Computational notebook: an antibody Fv against an SCP2 domain-containing protein

The surface covered by the binder is a mixed patch of the SCP2 domain-containing protein from Chloroflexota. It takes in two helical segments and the strand and loops that lie between them in sequence. Greasy side chains dominate the helices, while charged ones dot the strand and loops. The binder is an antibody Fv, with heavy chain VH and light chain VL. All numbering runs sequentially along each chain as shown, not by an antibody scheme.

Target sequence: MEPPPGLTCRDAIRGMPLAFNAHAAAGLRAVIQFRITGAEPGDYYLRIAGGECFFHEGVFDKPDVSIHARSEVWLAIAHGELDGTLAYLTGRYRVEGNVWLLIRLKSLFSATGKA

Starting design, VH and VL: VH: EVQLVESGGGLVQPGGSLRLSCAASGFTSFISLDHWVRQAPGKGLEWVASILPSSGITSYADSVKGRFTISADTSKNTAYLQMNSLRAEDTAVYYCARTQIDSNIKFYEGYEGQIAYWGQGTLVTVSS VL: DIQMTQSPSSLSASVGDRVTITCRASQSIDNGVAWYQQKPGKAPKLLIYSDSTLQSGVPSRFSGSRSGTDFTLTISSLQPEDFATYYCQQVDGDVYTFGQGTKVEIK

The two are predicted to dock like this:
Amino acid sequence: MEPPPGLTCRDAIRGMPLAFNAHAAAGLRAVIQFRITGAEPGDYYLRIAGGECFFHEGVFDKPDVSIHARSEVWLAIAHGELDGTLAYLTGRYRVEGNVWLLIRLKSLFSATGKA
Amino acid sequence: EVQLVESGGGLVQPGGSLRLSCAASGFTSFISLDHWVRQAPGKGLEWVASILPSSGITSYADSVKGRFTISADTSKNTAYLQMNSLRAEDTAVYYCARTQIDSNIKFYEGYEGQIAYWGQGTLVTVSS
Amino acid sequence: DIQMTQSPSSLSASVGDRVTITCRASQSIDNGVAWYQQKPGKAPKLLIYSDSTLQSGVPSRFSGSRSGTDFTLTISSLQPEDFATYYCQQVDGDVYTFGQGTKVEIK
Repeated sequence: MEPPPGLTCRDAIRGMPLAFNAHAAAGLRAVIQFRITGAEPGDYYLRIAGGECFFHEGVFDKPDVSIHARSEVWLAIAHGELDGTLAYLTGRYRVEGNVWLLIRLKSLFSATGKA
Repeated sequence: EVQLVESGGGLVQPGGSLRLSCAASGFTSFISLDHWVRQAPGKGLEWVASILPSSGITSYADSVKGRFTISADTSKNTAYLQMNSLRAEDTAVYYCARTQIDSNIKFYEGYEGQIAYWGQGTLVTVSS
Repeated sequence: DIQMTQSPSSLSASVGDRVTITCRASQSIDNGVAWYQQKPGKAPKLLIYSDSTLQSGVPSRFSGSRSGTDFTLTISSLQPEDFATYYCQQVDGDVYTFGQGTKVEIK
């Protein structure tokens, strides 16, 4: 179940595993860190392994990619109001580490339940 | 190795139309933000329009909204600028340019709208 | 929209001089600024992005900095090949703005 529009940034990230696409993630083992600032600050990470994805609070020691975004920016992306690739290329948020994992986010979290 | 090549510039009367093309080659990734930036004779750089070809999202300078349309054909790695209702003040060299994700580099460095790749420009002259 | 005002519009300096070009944003911006060099008849060339990060292949005599809404490009020791026009650029949301340019002439 995807998080409803208008909820907190934490809820939006916590809901990402519900949209996880195991086929797109075949063989992937990765940690995606979120460092959220702005109105709703918080640190969260998603752990991907064995075709599964789990939400955690806090900071993982050596994540494969770290996304640094204001909460209002990430919420706009989660609601489909702002394209994540456009936001990255125009500096609306920053990424450290494996940028190609960032590029894959759309496919990794595009669950097939819509077809 | 990487290259952006503009085409389609020329002389056109006020009120006329012209279509510019920007062919990209040598890039190892097709994830880009494609831009048109113009420069009137003896003047500075002016951003015109941008497109994210992967999603079709566009943005335009106020001076060209409603008259110019940017588009892209991802299968040809080509961007276009359709210019309608041309005015004398649209006379400029038009550069295509690109913010490009490089598939061969693990980037620690962020993108904040910098434009690293530029074509040679194509001249558009709007004159009676 | 955010306007970028460059100063000076032109300057003359000698080889070896320290040259400073400033760009002021009309309001606070979150993003860093990019700086471009353009020689006559050529396309612009990216020098600096994110306020202070040198693009690959750019000589270390170029540097950039930020203080509030003021952005500075510095050439620590001007060389003959640095004769050019320099532009600052920012993006806010999806709208791009260039400064009007600064022409640097070698005495």

Everything below is computed: the structures are models, and each outcome rests on how a structure prediction model rates the interface, not on a laboratory measurement.

In the starting model, VH I31, L33, L52 and I101 lie against the target's helical residues, among them T85, L86, Y88, L89 and I103. VH E112 forms a salt bridge with target R94, and the backbones of VH Y111 and G113 hydrogen-bond with those of G91 and L89. On the light chain, the side chain of VL N31 hydrogen-bonds to the backbone of target T90, and VL V91 rests on the same residue. This design is the first incumbent.

Trial 1. The changes are VH Y111H and VL G93D. This is the double variant whose binding to the target is assessed here, and that binding is predicted to be weaker than that of the incumbent, which stays. VH H111 keeps the contacts Y111 had, with target Y88 and L89 and with the backbone of G91. VL D93 gains a salt bridge with target R92, where G93 had only grazed the loop. The new charge pair evidently does not pay for the whole; histidine's smaller, more polar ring may cover the greasy surface less well, though the two changes cannot be separated.

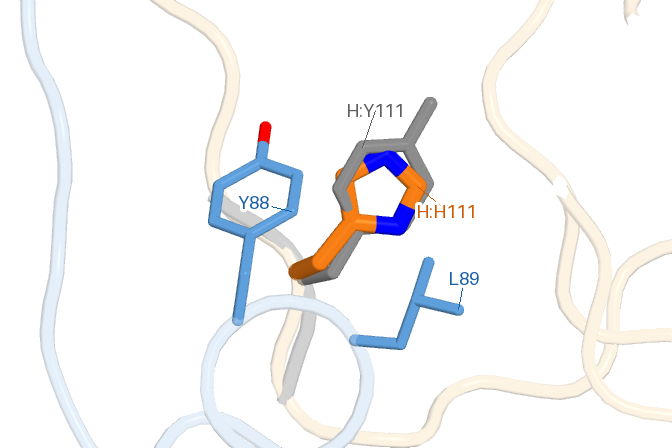
VH Y111H, with the old side chain in gray, the new one in orange and target residues Y88 and L89 in blue. These views use one predicted model apiece and draw its polar contacts as dashes; the text follows the consensus of the predictions, so the two can differ.

Trial 2. The changes are VH L33I and VL N31L. The double variant is thought to leave this binder far less able to bind the target, so the incumbent stands. In the incumbent, VH L33 rests on target L86 and L89, while the side chain of VL N31 hydrogen-bonds to the backbone of T90 and covers G91. The model finds no dependable placement for the variant, so its new contacts cannot be read. Leucine cannot replace a polar side chain's hydrogen bond, which probably contributes to the loss; the share due to L33I is unknown.

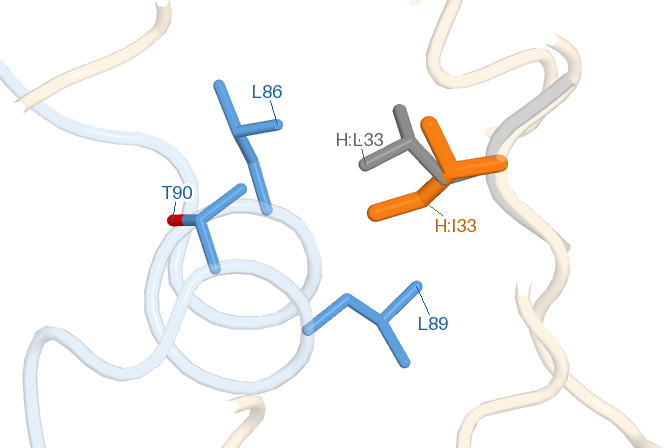
VH L33I laid onto the earlier design's pose, with target residues L86, L89 and T90.

Trial 3. The changes are VH E112D and VL Y96I. Together they are predicted to hurt binding badly, and the incumbent is kept. VH E112 starts with a salt bridge to target R94 and contact with G91; VL Y96 only skims T90. Again the variant has no trustworthy modelled pose. Aspartate keeps the negative charge but is shorter than glutamate, so it may cover and reach less. Isoleucine also removes an aromatic ring from the light chain, and the pair leaves open which change matters more.

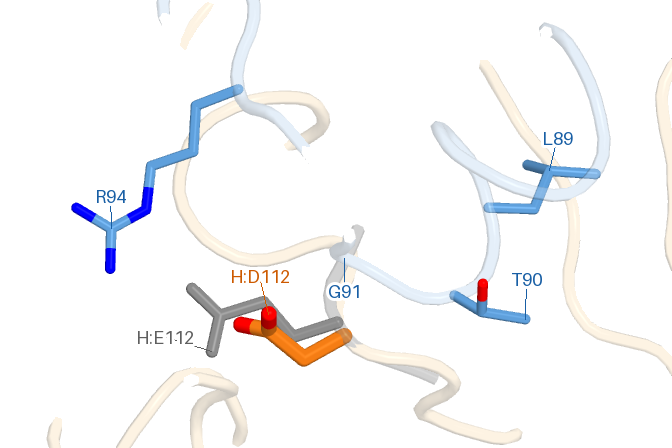
VH E112D laid onto the earlier design's pose, with target residues L89, T90, G91 and R94.

Trial 4. The changes are VH S55T and VL Y96D. In this variant, the binder's predicted hold on the target is weaker, and the incumbent remains. VH T55 stays near target D83 and now also comes near K106, but only lightly. VL D96 has no lasting contact, whereas Y96 had at least skimmed T90. Elsewhere VH F107 gains contact with target G97, while VH L33 loses L89. Swapping an aromatic side chain for a small charged one is a plausible cost, but S55T is not tested apart from it.

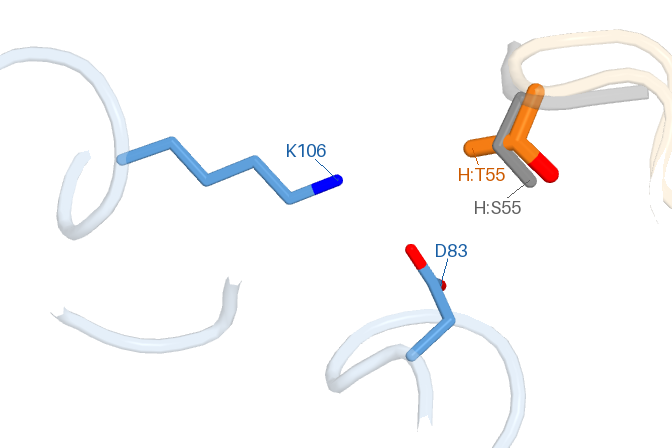
VH S55T beside target residues D83 and K106.

Trial 5. The changes are VH F107Y and VH E109S. If both were made, binding of this binder to the target would probably be improved, and the double variant becomes the incumbent. VH Y107 now lies against target E96 and G97, where F107 had lightly met G97 and V99. VH S109 sits near V95 and E96 instead of Y88. The gain comes despite the loss of VH Y108's contact with E96 and of VH E112's salt bridge with R94. An uncharged serine near the acidic E96 avoids a clash of like charges, which may help; the credit belongs to the pair.

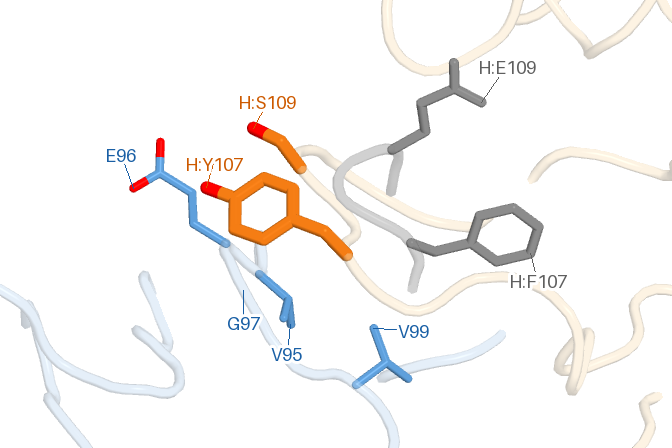
VH F107Y and E109S, with target residues V95, E96, G97 and V99.

Trial 6. The change is VH S32F. This is the variant whose binding is assessed here, and that binding is predicted to be on par with that of the incumbent, which is retained. Both S32 and F32 make only marginal contact with target L89. Two hydrogen bonds appear elsewhere, from VH S55 to target D83 and from VH S109 to target Y88, without a predicted gain. The larger aromatic ring probably adds little because it finds no more of the target to cover.

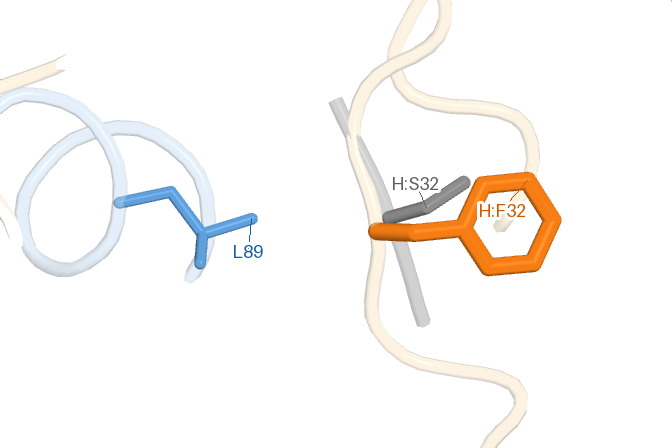
VH S32F near target residue L89.

Trial 7. The changes are VH D102Y and VL N31D. The double variant is thought to leave this binder far less able to bind the target, and the incumbent stays. VH D102 only grazes target W100, but the side chain of VL N31 hydrogen-bonds to the backbone of T90 and rests on G91. No credible pose emerges for the variant. Aspartate is close to asparagine in size but replaces its neutral amide with a charge, which may not suit this spot; D102Y could also be to blame.

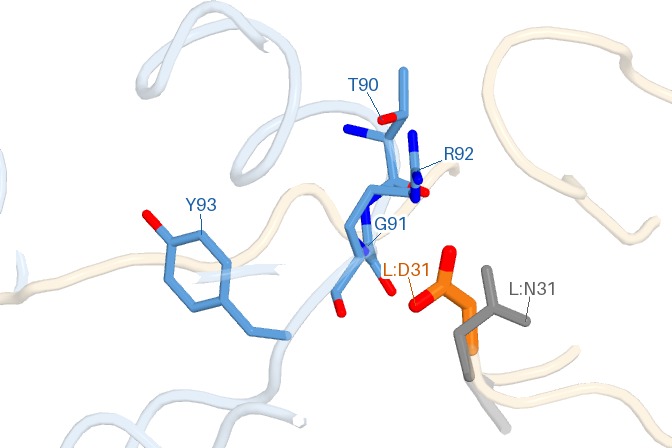
VL N31D laid onto the earlier design's pose, with target residues T90, G91, R92 and Y93.

Trial 8. The changes are VH I31T and VH I101L. The pair is predicted to hurt binding, so the incumbent is unchanged. VH I31 rests firmly on target I103; T31 makes only slight contact with T85, W100 and I103. VH I101 covers Y88, L89 and W100, while L101 shifts to V99, W100 and I103. VH E112 regains its salt bridge with target R94, yet the total still falls. Threonine is more polar than isoleucine, a likely poor trade against a greasy helix, though the two changes are not separated.

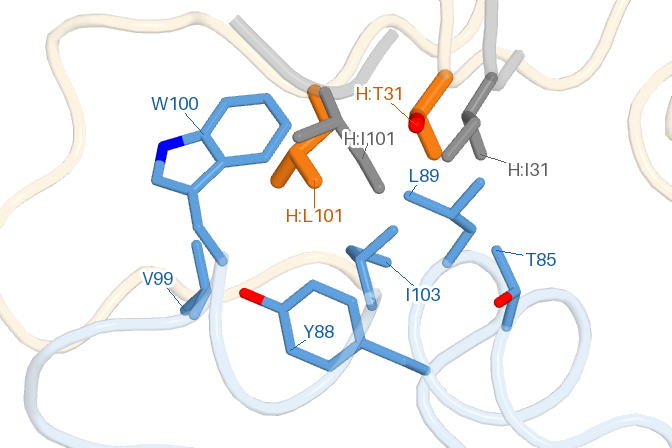
VH I31T and I101L, with target residues T85, Y88, L89, V99, W100 and I103.

Trial 9. The change is VH I105T. In this variant, the binder's predicted hold on the target is unchanged, and the incumbent is kept. I105 has only a slight contact with target W100, and T105 has the same. With so little contact on either side, the loss of greasy surface probably costs little here.

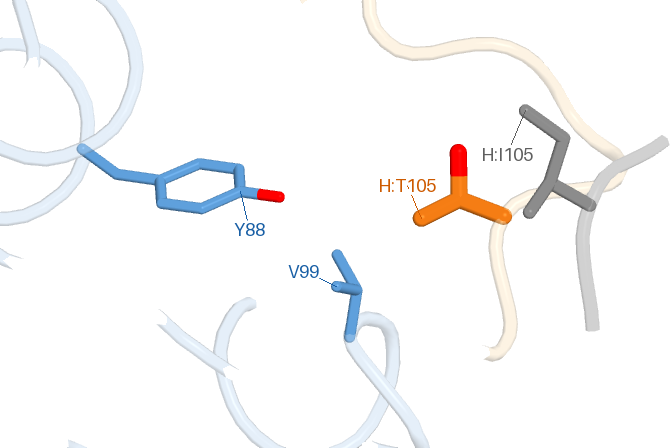
VH I105T, with target residues Y88 and V99.

Trial 10. The change is VH S103P. If it were made, binding of this binder to the target would probably be improved, and the variant becomes the incumbent. S103 and P103 both make only light contact with target W100, and no other contact is seen to change. The contacts therefore do not explain the gain. Proline is less polar than serine, which may suit the neighbourhood of a tryptophan, but that is only a suggestion.

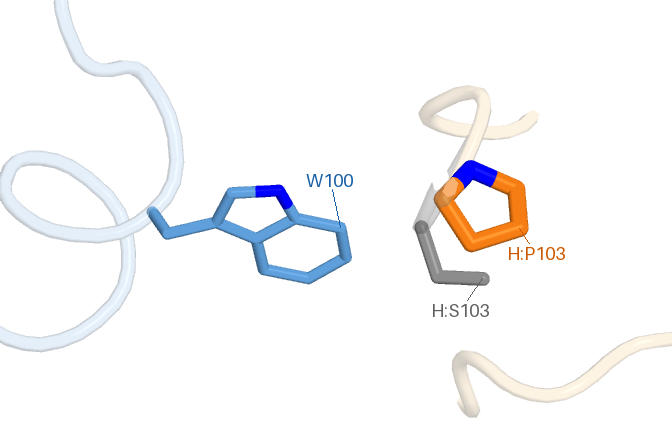
VH S103P beside target residue W100.

Trial 11. The change is VH I105T, now made beside P103. This is the variant whose binding is assessed here, and that binding is predicted to be weaker than that of the incumbent, which stays. T105 moves from the edge of target W100 to that of V99. VH Y111 gains contact with Y88 and L89 and a backbone hydrogen bond with G91. In exchange, VH Y108 loses its backbone hydrogen bond with G97 and its contact with V99, and VH G110 loses its backbone bond with V95. Those lost polar links may outweigh the gains.

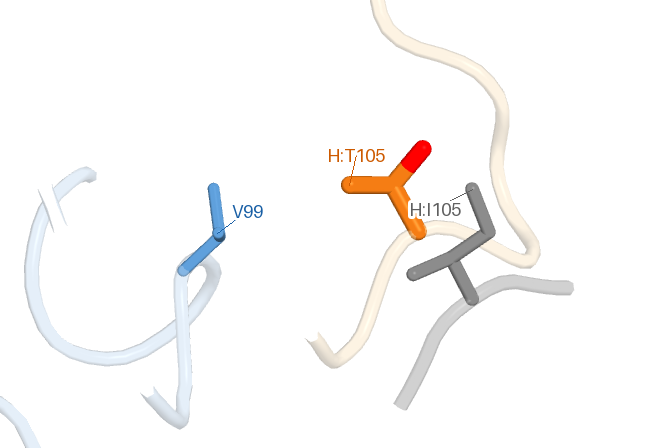
VH I105T beside target residue V99.

Trial 12. The changes are VH I105T and VH E112F. The double variant is thought to leave this binder better able to bind the target, and it becomes the incumbent. VH F112 covers target Y88 and L89 as E112 did, but without E112's hydrogen bond to Y88. The backbone of T105 now hydrogen-bonds to W100, and VH Y107 and S109 each gain a hydrogen bond to E96. VH Y108 loses V99 and VH Y111 loses G91. Since I105T alone is predicted to weaken this same background, E112F appears to be what turns the result; an aromatic ring plausibly suits Y88 and L89 better than a charged chain.

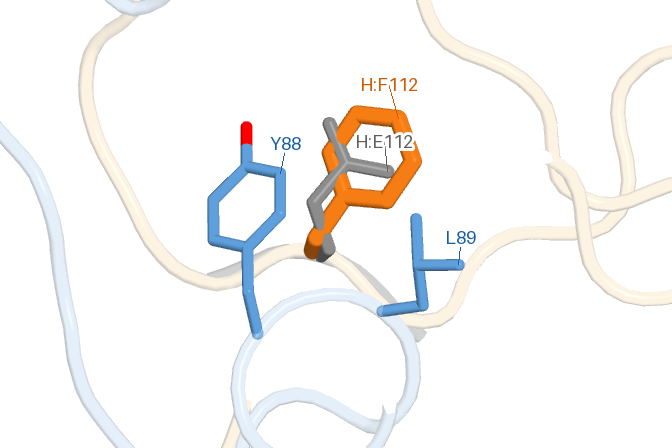
VH E112F against target residues Y88 and L89.

Trial 13. The changes are VH F30W and VH S55R. Together they are predicted to be neutral for binding, and the incumbent remains. Neither F30 nor W30 keeps a lasting contact with the target. VH R55 gains a salt bridge with target D83, but its positive charge also lies close to that of K106. The attraction and the repulsion may roughly cancel.

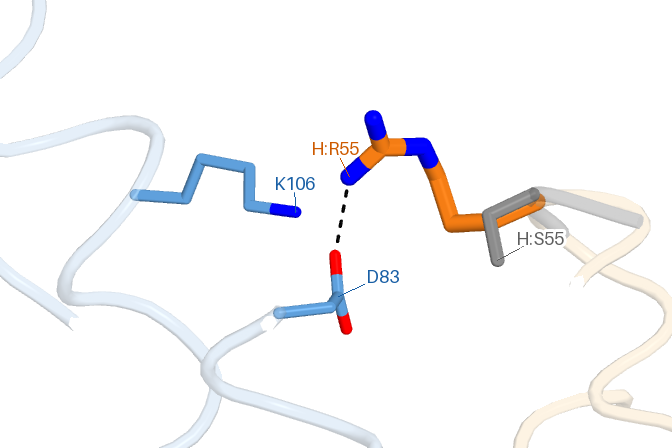
VH S55R between target residues D83 and K106.

Trial 14. The changes are VH Y108P and VH F112P. In this variant, the binder's predicted hold on the target is weaker, and the incumbent stays. P108 loses Y108's backbone hydrogen bond with target G97. P112 still touches Y88 and L89 and gains a backbone bond with G91, while VH Y111 also regains G91. However, the hydrogen bonds from VH T105 to W100 and from VH Y107 and S109 to E96 all disappear. Losing two aromatic rings probably adds to the cost, which cannot be divided between the positions.

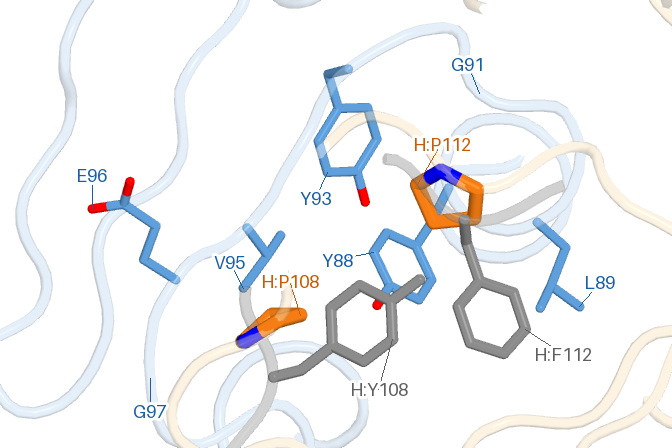
VH Y108P and F112P, with target residues Y88, L89, G91, Y93, V95, E96 and G97.

Trial 15. The change is VH Y107S. If it were made, binding of this binder to the target would probably be untouched, and the incumbent is kept. S107 gives up Y107's hydrogen bond to target E96 and only brushes G97. VH Y108 gains contact with V99, which may make up for part of what the smaller side chain loses.

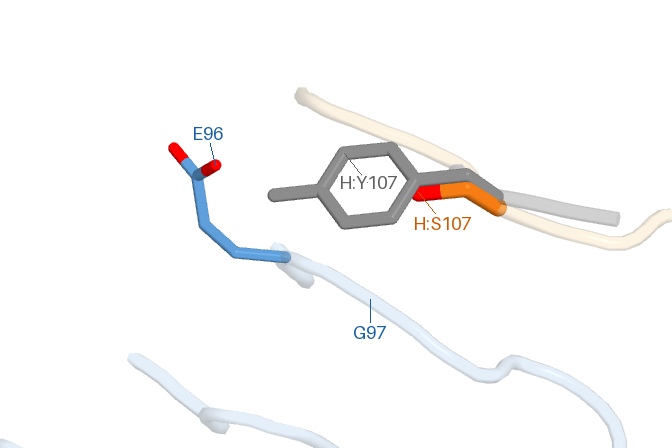
VH Y107S beside target residues E96 and G97.

The best design is therefore the one from trial 12. It carries VH S103P, I105T, F107Y, E109S and E112F, with VL unchanged, and is predicted to bind far better than the starting design.

Final design, VH and VL: VH: EVQLVESGGGLVQPGGSLRLSCAASGFTSFISLDHWVRQAPGKGLEWVASILPSSGITSYADSVKGRFTISADTSKNTAYLQMNSLRAEDTAVYYCARTQIDPNTKYYSGYFGQIAYWGQGTLVTVSS VL: DIQMTQSPSSLSASVGDRVTITCRASQSIDNGVAWYQQKPGKAPKLLIYSDSTLQSGVPSRFSGSRSGTDFTLTISSLQPEDFATYYCQQVDGDVYTFGQGTKVEIK

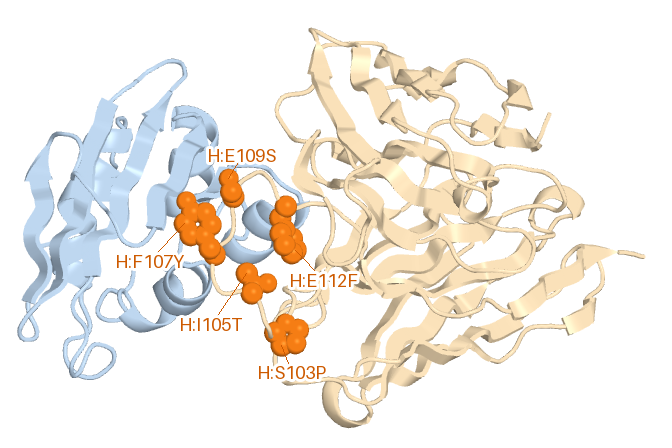
The whole final complex, with the target in pale blue, the binder in pale orange and the side chains that differ from the start as orange spheres.

What the predictions favor is a greasy core with polar links around it. VH I31, L33, L52 and I101 meet the helical surface around L86, L89, W100 and I103, and suit hydrophobic side chains. The paired changes at 31 and 101, and the one including 33, all lose, though none proves a single position's worth. At VH 112, phenylalanine is favored over glutamate when T105 is present; aspartate and proline appear only in losing pairs.

Around the core, the backbones of VH Y108, G110 and G113 link to target G97, V95 and L89, and are best left undisturbed. VL N31 deserves caution: both replacements, leucine and aspartate, come in pairs with large predicted losses, so its neutral polar side chain is the safer choice. VL Y96 is likewise best kept, since both pairs that alter it do worse.

Some positions are more forgiving. VH 107 accepts serine in the final background, and VH 32 accepts phenylalanine. VH 105 depends on its surroundings, with threonine neutral, harmful or part of a gain in different backgrounds. Proline at VH 103 is favored for reasons the contacts do not show.

The main thing to avoid is chasing charge pairs for their own sake. New salt bridges at VL 93 and VH 55 accompany no predicted gain, and the E112–R94 bridge is lost on the way to a better design. Near E96, small or neutral polar side chains look preferable to another acid, although that lesson rests on a paired change.